Designing a minibinder against a Ligilactobacillus gp6-like protein

A phenylalanine on the target offers its ring to two helices of the starting design, a 65-residue minibinder. The target is the phage gp6-like head-tail connector protein from Ligilactobacillus, possibly just one domain of it.

Target sequence: MEKDDFINSMLTYLHLDDDPETMQELTAIVDGSIATIINGINQSLTYDDLKADNQFIMALRTLVTQTYYDRELANGYSFGFLSYVAPLQAKYSEVGNDDETDS

Starting binder: SIEEEIEFAKEHFTEEEIKENLETKKDFLKELKKKPPSKKNDENILMAIIAIYILKKALEEKEKQ

The two are predicted to dock like this:
Amino acid sequence: MEKDDFINSMLTYLHLDDDPETMQELTAIVDGSIATIINGINQSLTYDDLKADNQFIMALRTLVTQTYYDRELANGYSFGFLSYVAPLQAKYSEVGNDDETDS
Amino acid sequence: SIEEEIEFAKEHFTEEEIKENLETKKDFLKELKKKPPSKKNDENILMAIIAIYILKKALEEKEKQ
Repeated sequence: MEKDDFINSMLTYLHLDDDPETMQELTAIVDGSIATIINGINQSLTYDDLKADNQFIMALRTLVTQTYYDRELANGYSFGFLSYVAPLQAKYSEVGNDDETDS
Repeated sequence: SIEEEIEFAKEHFTEEEIKENLETKKDFLKELKKKPPSKKNDENILMAIIAIYILKKALEEKEKQ
């Protein structure tokens, strides 16, 4: 799912209007959530590397939804979110972060 | 709660998304069971079992509609 399509889908799932302030806030949450997931699974990845993986999309949708309703994530990450991240870590993780910047 | 996770999956995911993720999680669980026992591995196995249950229930409830 292209990033713009994902952001627009979140308007539907969260029942939001597309006014400029809402779009700016939602986009910031989406960008932060993408970075959070990528840093948790493999920091060398980009959204484009993951956008076709429905497991990543489900993780991202879950995190964006939680963040929208609880900006501080005071209760921590949900079980659902963590359950999507664990297989992504196994699927996309390379041999540790101590790789010598190999290609 | 588990019930809350089932309702979230029903509301936010399509049947197709759930089916694909269910197969991915089943494959992940199969690979985990091949690994030597460890605290981390046992936790991942339990998480995968619970997540599979949640997705199966969400899918069943969506198909009944």

Every structure and outcome here is a computed prediction, and none comes from an assay. Each candidate changes the binder and is compared with the baseline, the best design so far.

Problem: Is changing asparagine 21 to serine predicted to improve on the starting design?

Solution: Yes, and it becomes the baseline. In helix 2, Asn21 rests against the target's Gln55 and Met58. Serine keeps Met58 and hydrogen-bonds to Gln55, while binder Glu17 gains contact with Met58 and binder Lys25 bonds to target Ser83. The smaller side chain may let the helix settle more snugly.

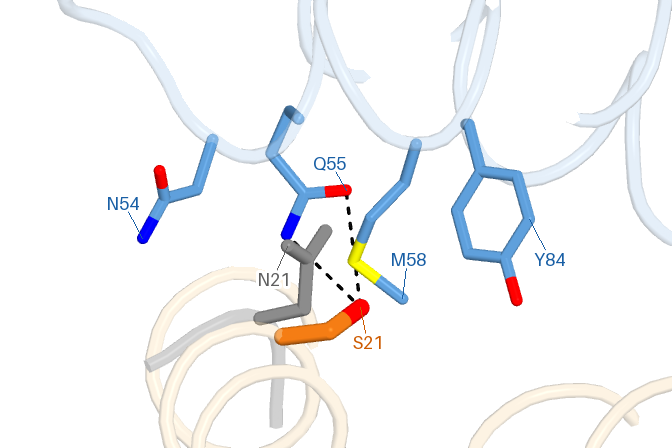
Asparagine 21 (old, gray) to serine (new, orange), with target Asn54, Gln55, Met58 and Tyr84 in blue. Here and below, any dashes link polar atoms that lie close in one sampled model; the text goes by what most predictions agree on, which may be fewer bonds.

Problem: What happens to predicted affinity when phenylalanine 13 changes to tryptophan?

Solution: It falls, and the baseline stays. Phe13, in the loop after helix 1, nestles against the target's Met58 and Tyr84. The tryptophan variant cannot be placed reliably, so a poor fit for the larger ring is only an inference.

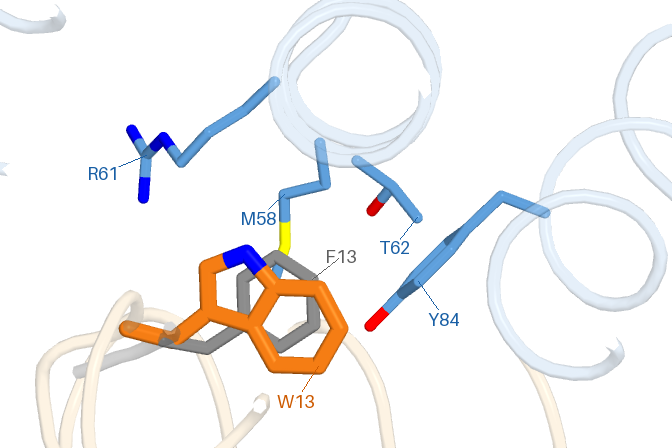
Phenylalanine 13 to tryptophan, with target Met58, Arg61, Thr62 and Tyr84.

Problem: Is lysine 25 to arginine expected to be an improvement?

Solution: No, a step backward, and it is dropped. From helix 2, both residues hydrogen-bond to the backbone and side chain of target Ser83 and lean on Tyr84. Arginine even adds packing against Ser83, so the contacts do not explain the loss.

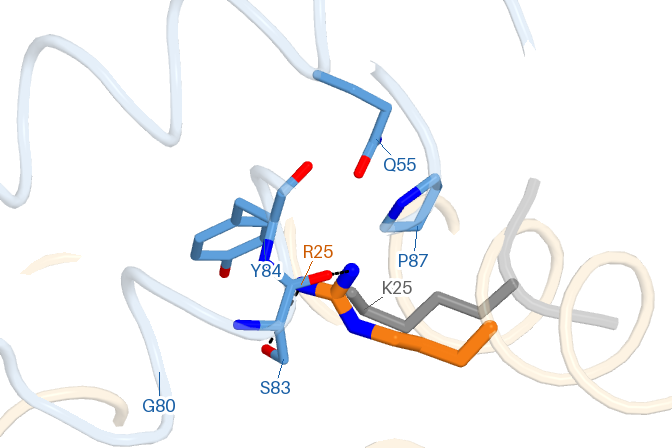
Lysine 25 to arginine, with target Gln55, Ser83, Tyr84 and Pro87.

Problem: Would changing glutamate 20 to lysine give a better predicted binder?

Solution: Yes, and the change is kept. This helix 2 position still touches target Asn54 but gives up its hydrogen bond there. Binder Glu17 gains a backbone hydrogen bond with Asn54 and loses contact with target Met58. The new bond or the reversed charge may help, but the cause is uncertain.

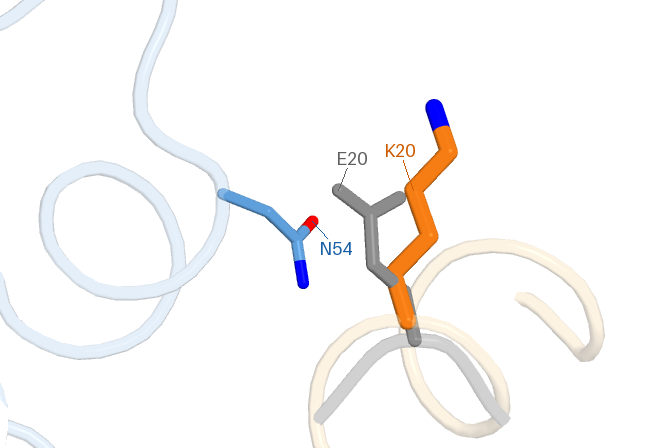
Glutamate 20 to lysine, beside target Asn54.

Problem: How does modelled affinity respond to changing lysine 25 to histidine?

Solution: It rises, making this the baseline. Histidine loses the bond to target Ser83's side chain, keeps its backbone bond and the Tyr84 contact, and reaches Pro87. Binder Thr24 also meets Pro87, and Glu17 settles against target Asn54 and Met58, though binder Ala51 leaves target Phe79. A compact ring seems to suit this tyrosine and proline surface better than long, charged lysine or arginine.

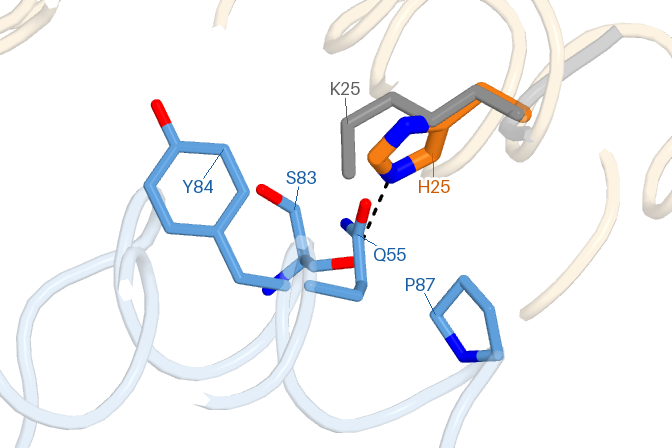
Lysine 25 to histidine, with target Ser83, Tyr84 and Pro87.

Problem: Is a candidate combining glutamate 11 to alanine, glutamate 17 to glutamine and serine 21 to threonine predicted to beat the baseline?

Solution: No, it is a large step backward and is discarded. Position 11, in helix 1, only grazes target Tyr13 either way. Gln17 loses the salt bridge to target Arg61 and the backbone bond with Asn54, and hardly meets Met58. Thr21 trades its bond with target Gln55 for one with Asn54, keeps Met58 and adds Tyr84, which binder Leu55 leaves. The salt bridge is a suspect, but this candidate cannot separate the changes.

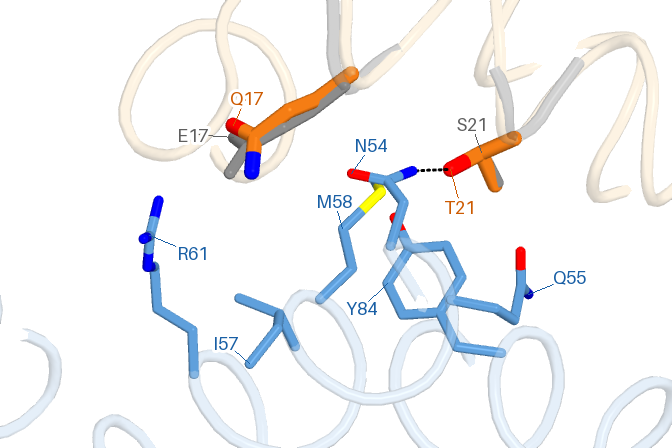
Serine 21 to threonine and glutamate 17 to glutamine, with target Asn54, Gln55, Met58, Arg61 and Tyr84.

Problem: Would swapping the baseline for the leucine 55 to valine variant improve predicted binding?

Solution: No, a setback, so leucine stays. From helix 3, Leu55 lies against target Tyr84, which the shorter valine scarcely reaches. Binder His25 also moves its hydrogen bond from the target's Ser83 backbone to Gln55. Leucine's reach probably matters here.

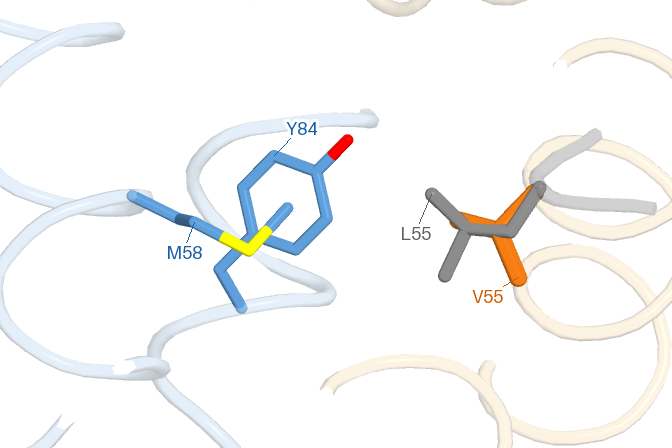
Leucine 55 to valine, with target Met58 and Tyr84.

Problem: What does changing phenylalanine 13 to isoleucine do to computed affinity?

Solution: It falls sharply, and the baseline stands. The loop's ring now touches target Met58, Arg61 and Tyr84, whereas the isoleucine variant has no dependable binding position. Isoleucine is also hydrophobic, so size and shape probably count.

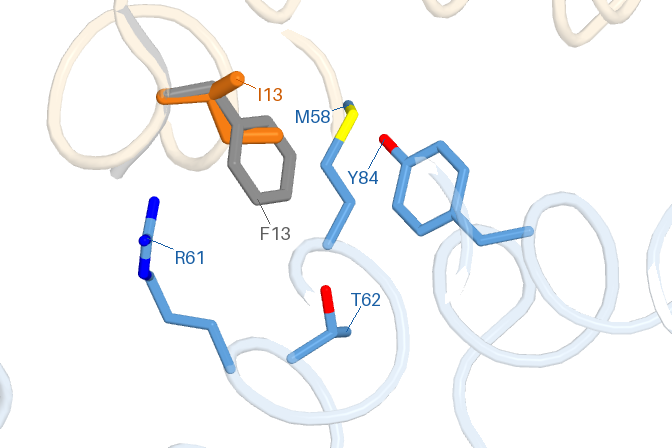
Phenylalanine 13 to isoleucine, laid onto the earlier design's pose, with target Met58, Arg61 and Tyr84.

Problem: Is methionine 47 to isoleucine predicted to be an improvement?

Solution: No, roughly equal, and the baseline keeps methionine. In helix 3, Met47 covers target Phe79, Leu82 and Ser83. Isoleucine misses only Leu82, a contact that appears dispensable.

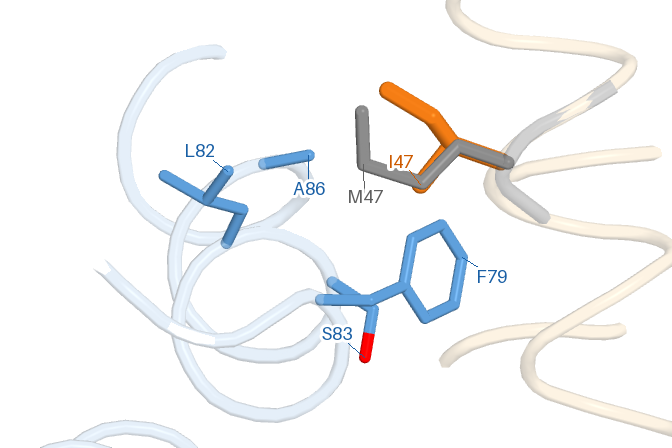
Methionine 47 to isoleucine, with target Phe79, Leu82 and Ser83.

Problem: Would changing glutamate 11 to leucine strengthen modelled binding?

Solution: No, it is a lateral move and is not adopted. Both side chains merely brush target Tyr13, probably too lightly for charge or greasiness to matter.

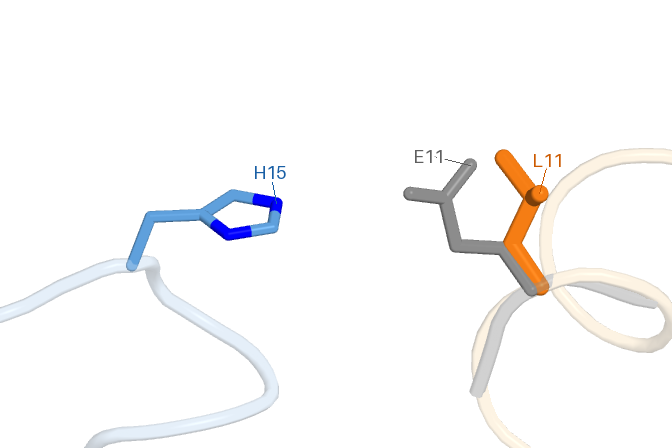
Glutamate 11 to leucine, near target His15.

Problem: What happens to predicted affinity with glutamate 17 to glutamine alone?

Solution: It drops steeply, so glutamate stays. Glutamine is similar in size but neutral, and cannot form the salt bridge with target Arg61. It still touches target Asn54 but loses the backbone bond there and the Met58 contact, while binder Leu55 leaves target Tyr84. The negative charge likely anchors helix 2. This change could account for the earlier triple candidate's loss, though that does not clear its companions.

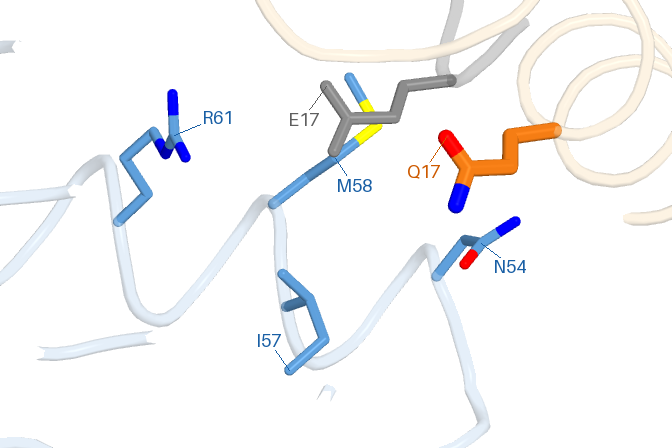
Glutamate 17 to glutamine, with target Asn54, Met58 and Arg61.

Problem: Is phenylalanine 13 to leucine expected to improve on the baseline?

Solution: No, it is far worse and is set aside. No trustworthy arrangement replaces the one holding Phe13 against target Met58, Arg61 and Tyr84. Taken with tryptophan and isoleucine, this suggests the spot needs a flat ring of about phenylalanine's size.

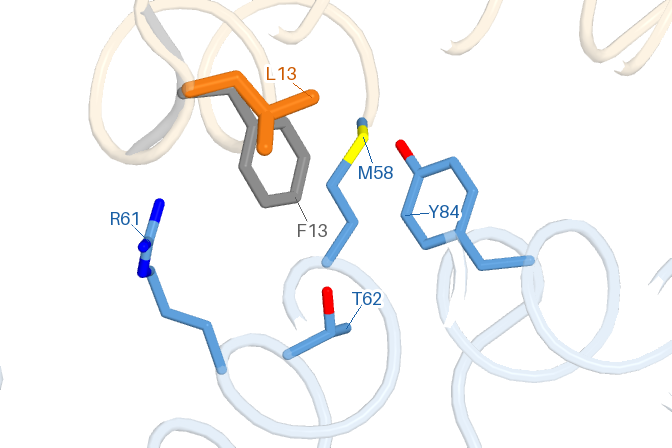
Phenylalanine 13 to leucine, laid onto the earlier design's pose, with target Met58, Arg61 and Tyr84.

Problem: Would changing glutamate 5 to aspartate give a better predicted binder?

Solution: No, a severe setback, and the baseline holds. Glu5, in helix 1, hydrogen-bonds to the backbone of target Gly80. With aspartate, the complex cannot be modelled with confidence. The charge is the same, so being one carbon shorter may put that bond out of reach.

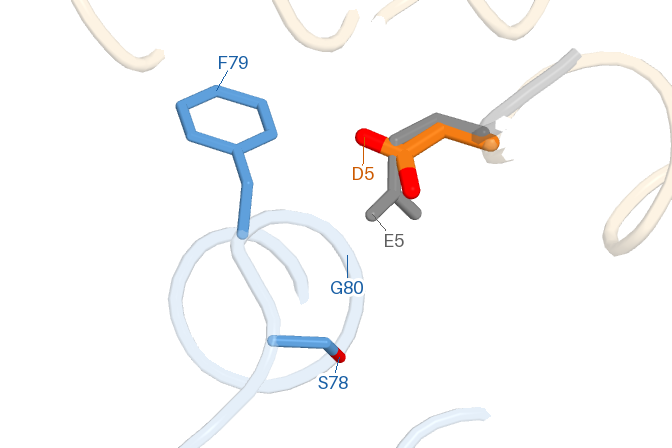
Glutamate 5 to aspartate, laid onto the earlier design's pose, with target Ser78, Phe79 and Gly80.

Problem: How does computed affinity respond to alanine 9 to glycine, threonine 24 to valine and lysine 40 to proline together?

Solution: It falls a long way, and none is kept. The binder shifts on the target. Position 9, in helix 1, skims target Phe79 instead of Tyr84. Val24 lacks threonine's contacts with target Gln55 and Pro87, and binder Phe13 leaves target Arg61. Position 40, in helix 3, has no lasting contact either way. Glycine and proline can both destabilize helices, but no single change can be blamed.

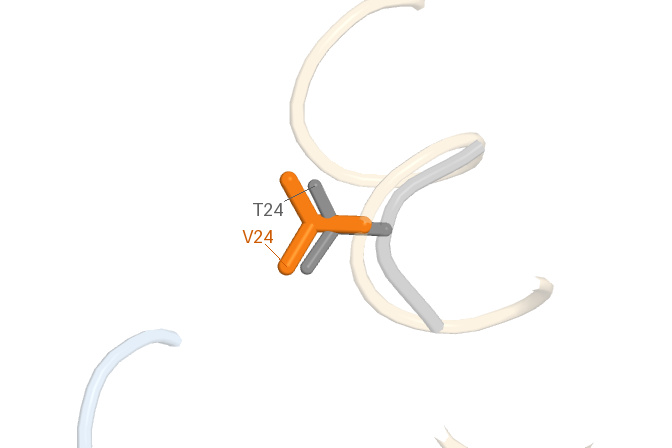
Threonine 24 to valine, with the old binder laid onto the new pose and no target residue close enough to draw.

Problem: Is combining histidine 12 to phenylalanine, asparagine 44 to leucine and methionine 47 to isoleucine predicted to be an improvement?

Solution: Yes, and all three enter the baseline. In helix 1, Phe12 keeps histidine's contacts with target Tyr13 and Thr65 and its backbone bond to Arg61. Position 44, in helix 3, still only grazes target Ala86. Ile47 lets go of target Leu82, and binder Phe13 of Arg61. No new contact explains the gain. Isoleucine alone made little difference, so greater hydrophobicity at 12 or 44 may help, but neither is tested separately.

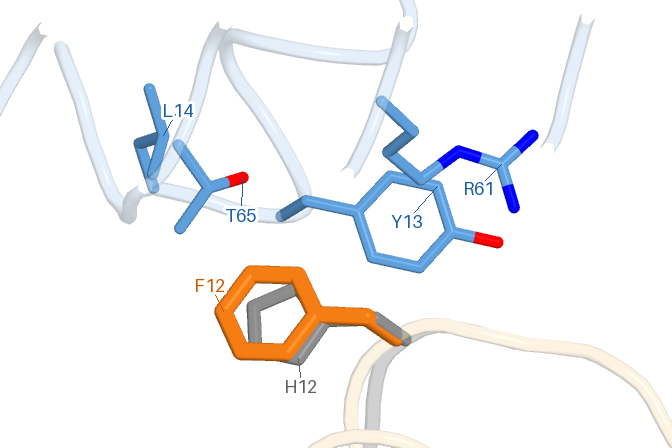
Histidine 12 to phenylalanine, with target Tyr13, Leu14, Arg61 and Thr65.

Problem: Would swapping the baseline for the isoleucine 47 to tryptophan variant improve predicted binding?

Solution: No, a setback, so isoleucine stays. Tryptophan keeps target Phe79 and Ser83 and regains Leu82, but binder His25 moves its bond from the target's Ser83 backbone to Gln55, as it did with Val55. The bulky ring may disturb the neighboring fit.

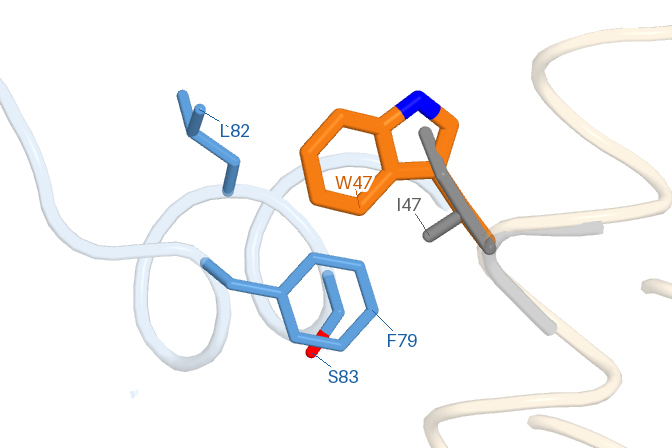
Isoleucine 47 to tryptophan, with target Phe79, Leu82 and Ser83.

The best design overall carries Phe12, Lys20, Ser21, His25, Leu44 and Ile47. It is predicted to bind far better than the start, with a confidently modelled interface.

Final binder: SIEEEIEFAKEFFTEEEIKKSLETHKDFLKELKKKPPSKKNDELILIAIIAIYILKKALEEKEKQ

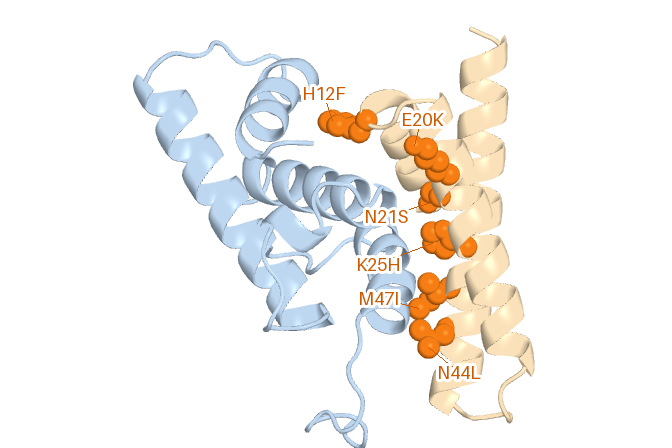
The whole final complex, with the target pale blue, the binder pale orange and side chains that differ from the start as orange spheres.

Against this target, the predictions favor two acidic anchors on the binder: Glu17 paired with target Arg61, and Glu5 reaching the target's Gly80 backbone. They favor phenylalanine at 13 and leucine at 55 against target Tyr84, histidine at 25 beside Ser83 and Pro87, serine at 21 bonding to Gln55, and lysine at 20 by Asn54.

Target Phe79 is covered by a medium hydrophobic side chain at binder position 47, along with Ile50 and Ile54. Binder Phe8 lies on target Thr62 and Thr65, and Phe28 on Ala86, Pro87 and Ala90, though neither is varied. Phe12 and Leu44 are supported only as part of a group.

The predictions disfavor neutralizing position 17, shortening 5 or 55, replacing Phe13 with a larger ring or a branched chain, and placing arginine at 25 or tryptophan at 47. Extra contacts alone do not make a better predicted binder.